# An antibody Fv against a DUF4258 domain protein

An arginine on a target loop, flanked by a leucine and an asparagine, marked the site on this DUF4258 domain-containing protein from Candidatus Daviesbacteria. The binder was an antibody Fv. Nothing here was measured: every structure and every effect is a computed prediction.

Target sequence: MKIVFTDHLLTRLKQRKISRNIVKEIFNQSLENYWDNLRNRHIVIGEVLYQGKYRKVMVAYDIIEKRIEAVTIHPITETEIKHRLQSGRWNYEKSKRKES

Starting Fv: VH: QVQLVQSGAELKKPGASVKLSCKASGYNFNSYSISWVKQATGQGLEWIGEIVPAYDKAYYNEKFKGRATLTADKSTSTAYMELRSLRSEDSAVYFCARFGGRIRGPIWGTGTTVTVSS VL: DIQMTQSPSSLSASVGDRVTITCKASDHVYDDLAWYQQKPGQAPRLLISGASILATGVPSRFSGSGTGKDYTLTISSLQPEDFATYYCQQLHRPPYTFGGGTKVEIK

Folding the sequences together gives this model.
Amino acid sequence: MKIVFTDHLLTRLKQRKISRNIVKEIFNQSLENYWDNLRNRHIVIGEVLYQGKYRKVMVAYDIIEKRIEAVTIHPITETEIKHRLQSGRWNYEKSKRKES
Amino acid sequence: QVQLVQSGAELKKPGASVKLSCKASGYNFNSYSISWVKQATGQGLEWIGEIVPAYDKAYYNEKFKGRATLTADKSTSTAYMELRSLRSEDSAVYFCARFGGRIRGPIWGTGTTVTVSS
Amino acid sequence: DIQMTQSPSSLSASVGDRVTITCKASDHVYDDLAWYQQKPGQAPRLLISGASILATGVPSRFSGSGTGKDYTLTISSLQPEDFATYYCQQLHRPPYTFGGGTKVEIK
């Protein structure tokens, strides 16, 4: 599936001085995949160099027809991931990138 | 339709305890946490804590640790908050809420008024 | 804990005015932010989720914007039924703290 960037994400990448290639790398890795019940969006996690440190970084995205629209990006800790799963905010999901 | 229906108003004396209920319907109770929120008369909203029914695990705002106990009964899809050693400052409306969910954003309960007076 | 500083605490405006309410988070909340309207004797009503997503049934005169730590609720043309108190809430990590509220009075 083709990956497109929303204007929102492009603005945040500029503000945070983060390369678009980091987003593509996260999708290519697809280490962890979730559904976010609070924001009704898909979540993909990779481990990438983010602002000088290797860390887990999530990208939130929508699927529109056969297109992935990346919406937001931010770092996330193992503790935060566990809490989102335990609270029911996130559920496990198959990778959408690999299914295409 | 997702609903959170709360128990009726409570009138209590200082030093007593109260146990409030929040009955959920229209979704899988075990899949989402239930939060509790305090609003004293004419005041803002304060997050008390949440109960995760699937793991029977509660998380508390530090300000409320020691006096509030959050539990859930999966068989009746009901969350509970118990407040012990009631004081006049505990007079408030208490809401339950599900802050996660498929239909975007929070679903709020109906609220329960607790009045603590001599 | 993430503290939410909401301003102004109150305002008076005329029907038709553009009203702007702000919330500043003490740490990044990454758009995990909701806006609510509350009228006396009622539970809060969801207006905006995810910082900018209009909830079902909410008039389009309401909009949300912002990034990182700084978020804004805008009412483009104030209506008589918009007399209420407005709250923000961060939903990024517990405790899920609220702003102090903004009481909007119609002149």

Numbering runs sequentially along each chain. Binder residues are labelled heavy or light, and unlabelled residues belong to the target. Each mutant was built on, and compared with, the best design so far, called the incumbent.

## Heavy Tyr32Phe + heavy Ile103Arg + light Ile53Asn

When these substitutions were applied, predicted binding went up sharply, and the mutant became the incumbent. In CDR-H1, heavy Phe32 packed against Asn37 and Gly88 as the tyrosine had, suggesting that the hydroxyl was dispensable. Heavy Arg103 in CDR-H3 only grazed Asn37 and Asn40, while light Asn53 in CDR-L2 gave up a faint contact with Arg41. These small differences did not explain so large a gain.

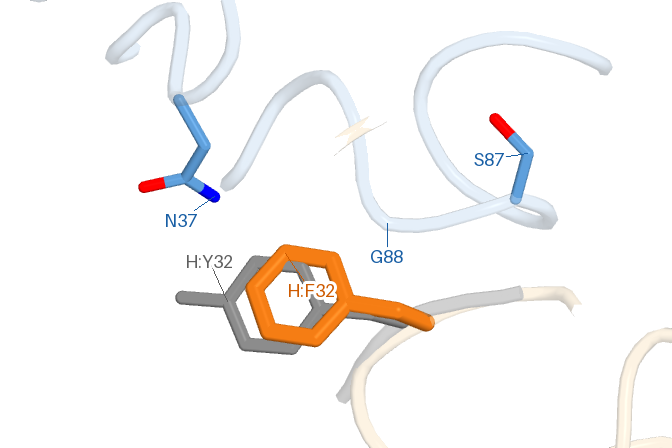
Heavy Tyr32Phe beside Asn37, Ser87 and Gly88, with the old side chain gray, the new one orange and target residues blue. Each close-up shows one of several predicted models, with close polar atoms joined by dashes; the description keeps to bonds found in a majority of the models.

## Heavy Ser31Lys + heavy Val52Ile

The short version for this pair: likely better binding, so it was carried forward. In CDR-H2, heavy Val52 had rested on Gln86, and isoleucine also reached Ser87, perhaps fitting that helix more closely. Heavy Lys31 in CDR-H1, like the serine, merely brushed Ser87 and Gly88. Neither substitution was tested alone.

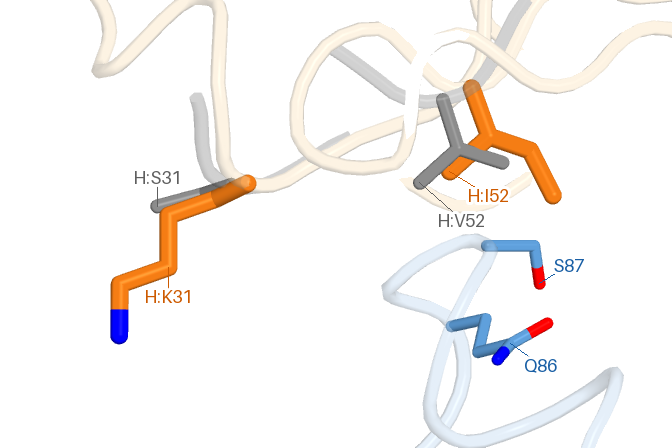
Heavy Val52Ile and heavy Ser31Lys with Gln86 and Ser87.

## Light Asp32Trp

Owing to light Asp32Trp, the modelled complex weakened greatly, and the incumbent stayed. This CDR-L1 aspartate had formed salt bridges with Arg39 and Arg89. The mutant could not be placed reliably, probably because a bulky, neutral ring cannot replace a compact negative charge between arginines.

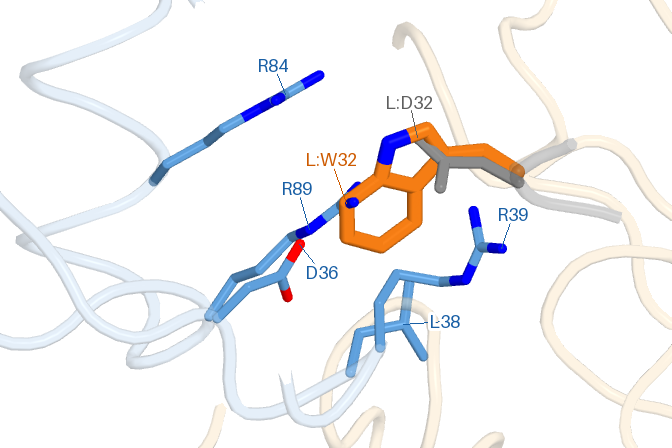
Light Asp32Trp, laid onto the incumbent's pose, with Arg39, Arg84 and Arg89.

## Heavy Phe32Leu + light Asp31Phe

When this pair went in, predicted binding went down, and it was dropped. Heavy Leu32 kept the contact with Gly88. In CDR-L1, light Phe31 exchanged a backbone hydrogen bond to Arg39 for packing on His8 and Thr72. Meanwhile light His28 lost its hydrogen bond to Arg16, and light Tyr30 left Thr72. The new ring may have unsettled its loop, though the leucine could also have been responsible.

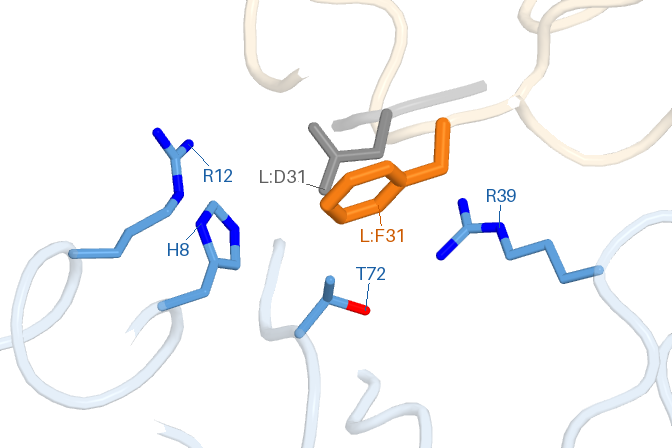
Light Asp31Phe with His8, Arg12, Arg39 and Thr72.

## Heavy Tyr59Asn

The short version for heavy Tyr59Asn: likely much worse binding, leaving the incumbent in place. The CDR-H2 tyrosine had packed on His83. Asparagine instead hydrogen-bonded to the backbone of Ser87 in a shifted pose, and heavy Ile52 lost Ser87. The broad ring had presumably helped seat the heavy chain against this helix.

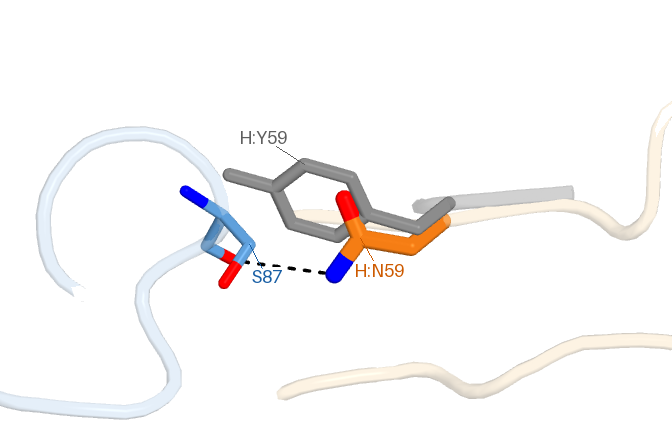
Heavy Tyr59Asn with Ser87, the old binder laid onto the new pose.

## Light Tyr30Lys

Owing to light Tyr30Lys, the complex was predicted to weaken severely, and the mutant was discarded. This CDR-L1 tyrosine had lain against Arg16, Thr72 and His74, its backbone hydrogen-bonded to Arg39. With lysine, no dependable pose emerged. Losing the flat ring and adding positive charge near arginines were both plausible causes.

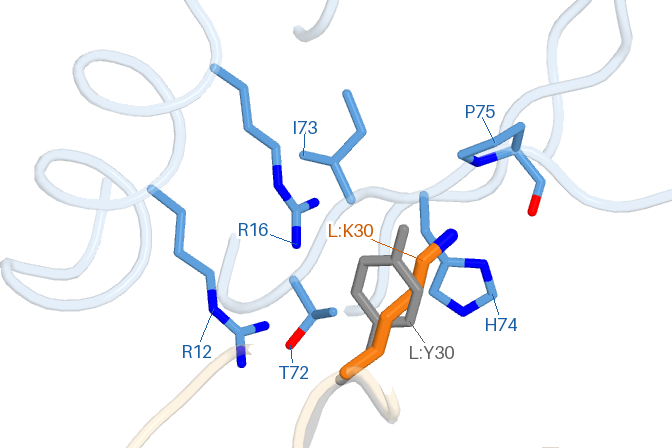
Light Tyr30Lys, laid onto the incumbent's pose, with Arg12, Arg16, Thr72 and His74.

## Light Tyr30Asn + light Asp31Tyr + light Gly50Tyr

When these were introduced, predicted binding fell steeply, and the incumbent stood. The mutant's placement was too uncertain to read contacts from. Light Tyr30 and light Asp31 had made backbone hydrogen bonds to Arg39, which light Gly50 in CDR-L2 just skimmed. Removing the light Tyr30 ring again may have been enough, but the added tyrosines could also have crowded the interface.

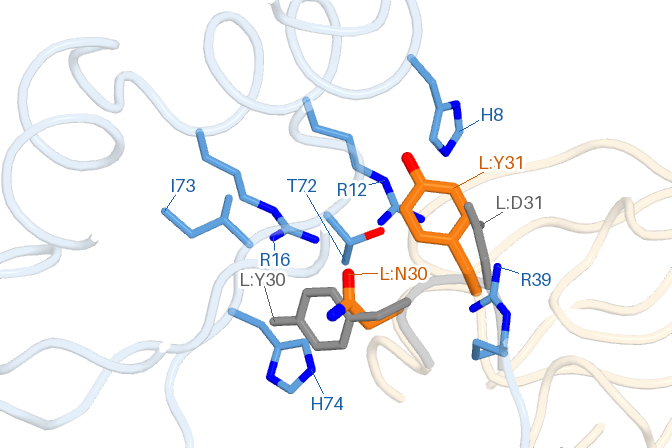
Light Tyr30Asn and light Asp31Tyr, laid onto the incumbent's pose, with His8, Arg16, Arg39 and His74.

## Light His92Tyr

The short version for light His92Tyr: likely better binding, and a new incumbent. This CDR-L3 position kept its packing on His74 and its backbone hydrogen bond to Arg84, although the side-chain bond to Arg84 disappeared. Elsewhere, light Ser49 gained a hydrogen bond to Asn40, and the light Gly50 backbone gained one to Arg41. The larger ring may have seated the light chain more favorably, despite some lost contacts in CDR-L1 and CDR-L3.

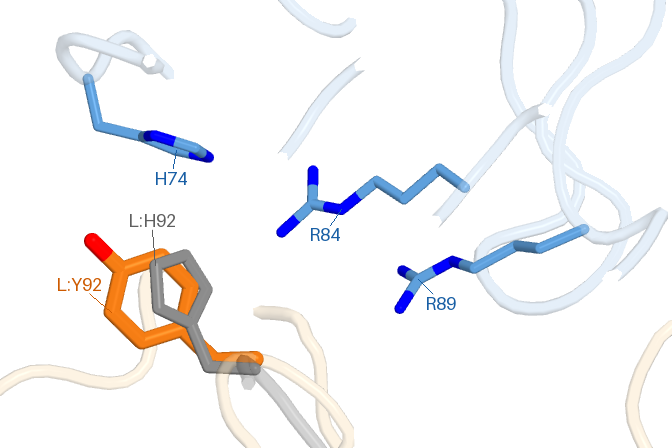
Light His92Tyr with His74, Arg84 and Arg89.

## Heavy Tyr55Asp + heavy Arg102Asp

With this pair, the modelled complex held about as before, and the incumbent was retained. In CDR-H2, heavy Asp55 touched Gln86 just as the tyrosine had. In CDR-H3, heavy Asp102 lost the arginine's marginal contact with Asn37. Neither aspartate found a salt bridge, which may be why extra negative charge brought nothing at this arginine-rich site.

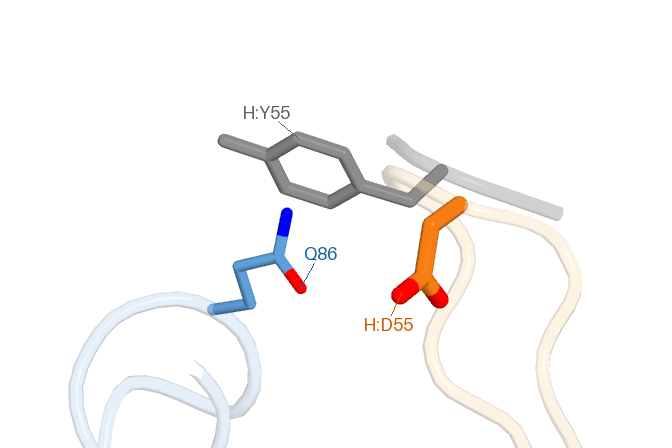
Heavy Tyr55Asp with Gln86.

## Heavy Phe99Met + light Ser49Glu

When these substitutions were made, predicted binding dropped a long way, and they were rejected. Heavy Met99 in CDR-H3 still packed on Leu38. At framework position light 49, glutamate replaced the hydrogen bond to Asn40 with a salt bridge to Arg39. The pose shifted, breaking the backbone bonds from light Tyr30 to Arg39 and from light Gly50 to Arg41. The new acid may have drawn Arg39 away from its existing partners.

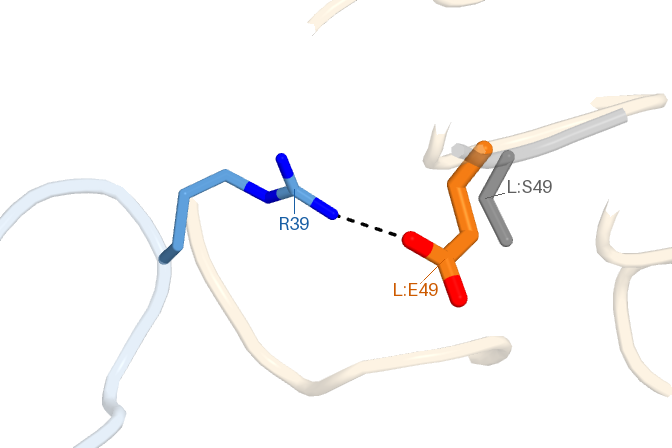
Light Ser49Glu with Arg39, the old binder laid onto the new pose.

## Heavy Asn28Thr + heavy Ala54Lys + heavy Phe99Ile + light Asp31Gln

The short version for this set: likely better binding, and it became the incumbent. Heavy positions 28 (CDR-H1) and 54 (CDR-H2) made no lasting target contact before or after. Heavy Ile99 kept Leu38 and added Arg89. Light Asp31 had only skimmed Arg39, Val71 and Thr72, whereas the longer glutamine packed on His8 and Thr72 and hydrogen-bonded to His8. Heavy Arg103 also engaged Asn40. Any of these gains could have contributed.

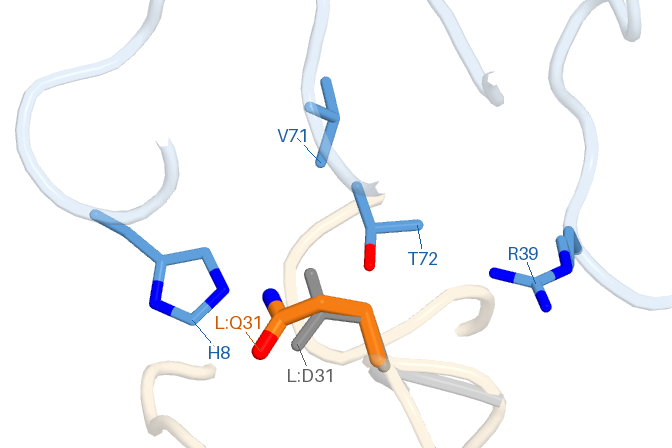
Light Asp31Gln with His8, Arg39, Val71 and Thr72.

## Heavy Gly100Tyr

Owing to heavy Gly100Tyr, the computed complex weakened drastically, so the glycine stayed. It had sat in CDR-H3, in glancing contact with Asn37, and the mutant yielded no trustworthy pose. Either a ring had no room there or the loop needed glycine's backbone flexibility.

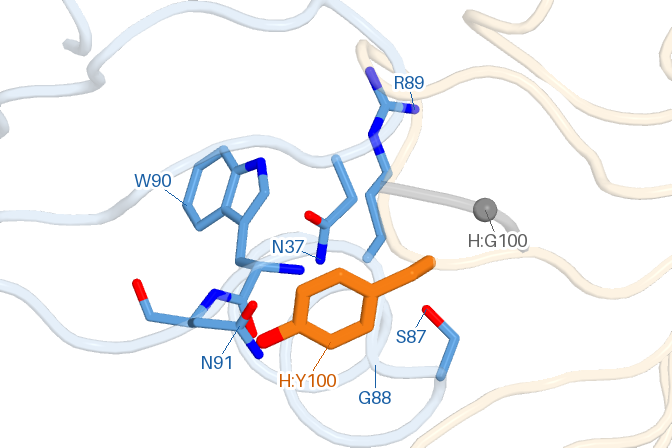
Heavy Gly100Tyr, laid onto the incumbent's pose, with Asn37, Ser87, Gly88 and Arg89.

## Heavy Tyr55His + heavy Tyr59Lys + light Ser49Asp + light Gly50Ile

When this set was applied, predicted binding went far down, and the incumbent remained. The Fv adopted a different pose. Heavy His55 moved from Gln86 to Asn91, and heavy Lys59 lost His83 without finding another partner. Light Asp49 traded Asn40 for a salt bridge with Arg39, while light Ile50 left Arg41 for His8 and Arg12. Blame could not be assigned, although losing heavy Tyr59 and placing an acid at light 49 had each accompanied an earlier decline.

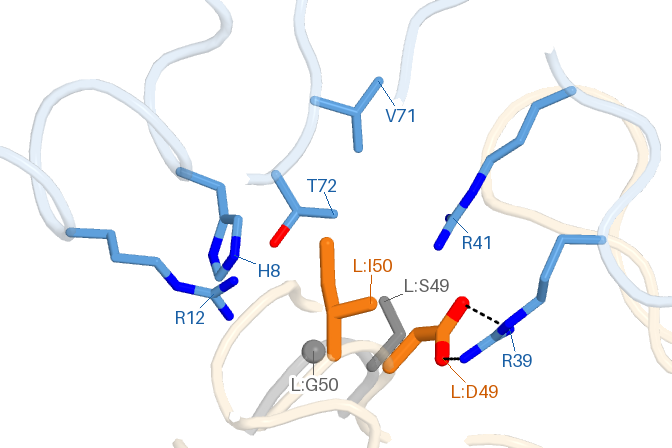
Light Gly50Ile and light Ser49Asp with His8, Arg12, Arg39 and Arg41, the old binder laid onto the new pose.

## Light Asn53Ile

The short version for light Asn53Ile: likely no real change, so this reversion was not kept. By now the asparagine was hydrogen-bonding to Arg41 and to the backbone of Arg39 and Asn40. Isoleucine packed on Asn40 and Arg41 instead, and light Gln31 lost His8. Nonpolar contact apparently served about as well as the polar bonds.

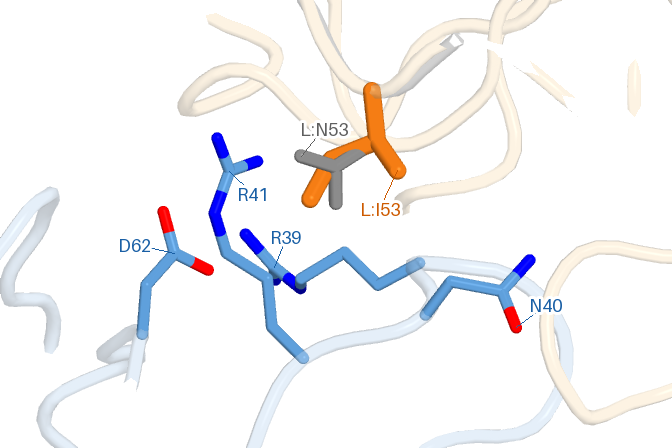
Light Asn53Ile with Arg39, Asn40, Arg41 and Asp62.

## Heavy Tyr55Arg

With heavy Tyr55Arg, the complex was predicted to stay about as strong, and the incumbent was unchanged. Arginine preserved the packing on Gln86 and added a hydrogen bond to it. That benefit may have been offset by the like charge of nearby Lys82 and the loss of the hydrogen bond from light Gln31 to His8.

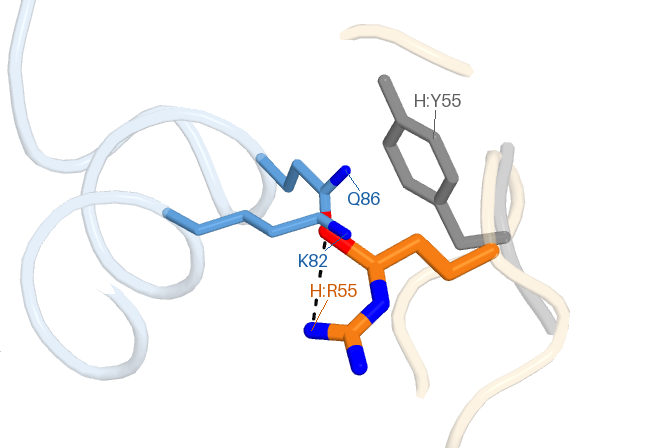
Heavy Tyr55Arg with Lys82 and Gln86.

## The final design

The best design overall had a confidently modelled interface and was predicted to bind far better than the starting Fv. It carried heavy Asn28Thr + Ser31Lys + Tyr32Phe + Val52Ile + Ala54Lys + Phe99Ile + Ile103Arg and light Asp31Gln + Ile53Asn + His92Tyr.

Final Fv: VH: QVQLVQSGAELKKPGASVKLSCKASGYTFNKFSISWVKQATGQGLEWIGEIIPKYDKAYYNEKFKGRATLTADKSTSTAYMELRSLRSEDSAVYFCARIGGRRRGPIWGTGTTVTVSS VL: DIQMTQSPSSLSASVGDRVTITCKASDHVYQDLAWYQQKPGQAPRLLISGASNLATGVPSRFSGSGTGKDYTLTISSLQPEDFATYYCQQLYRPPYTFGGGTKVEIK

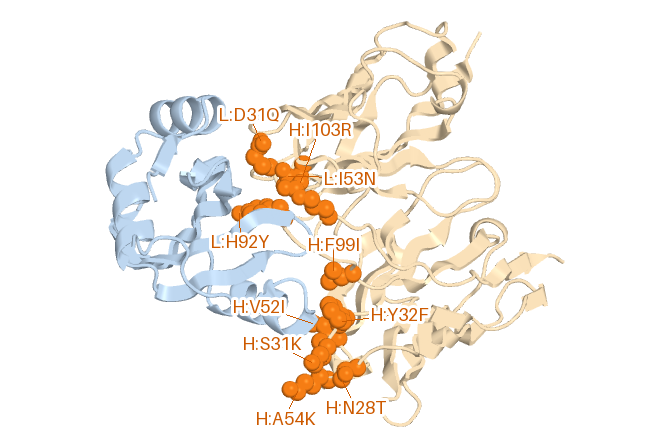
The final complex, with the target pale blue, the binder pale orange and side chains differing from the start as orange spheres.

## What the target wanted

The predictions favored a compact acid at light 32 between Arg39 and Arg89, tyrosines at light 30 and light 92 against His74, and a tyrosine at heavy 59 against His83. Isoleucines at heavy 52 (on Gln86 and Ser87) and heavy 99 (on Leu38 and Arg89), phenylalanine at heavy 32 and glutamine at light 31 also featured, though each arrived with other substitutions. Light 53 accepted a polar or nonpolar side chain, and heavy 55 tolerated either charge.

The predictions disfavored bulk at heavy Gly100 and light Asp32, and loss of the rings at light 30 and heavy 59. Less certainly, they argued against aromatics at light 31, large residues at light 50 and acids at light 49, where a new salt bridge to Arg39 came with a displaced pose.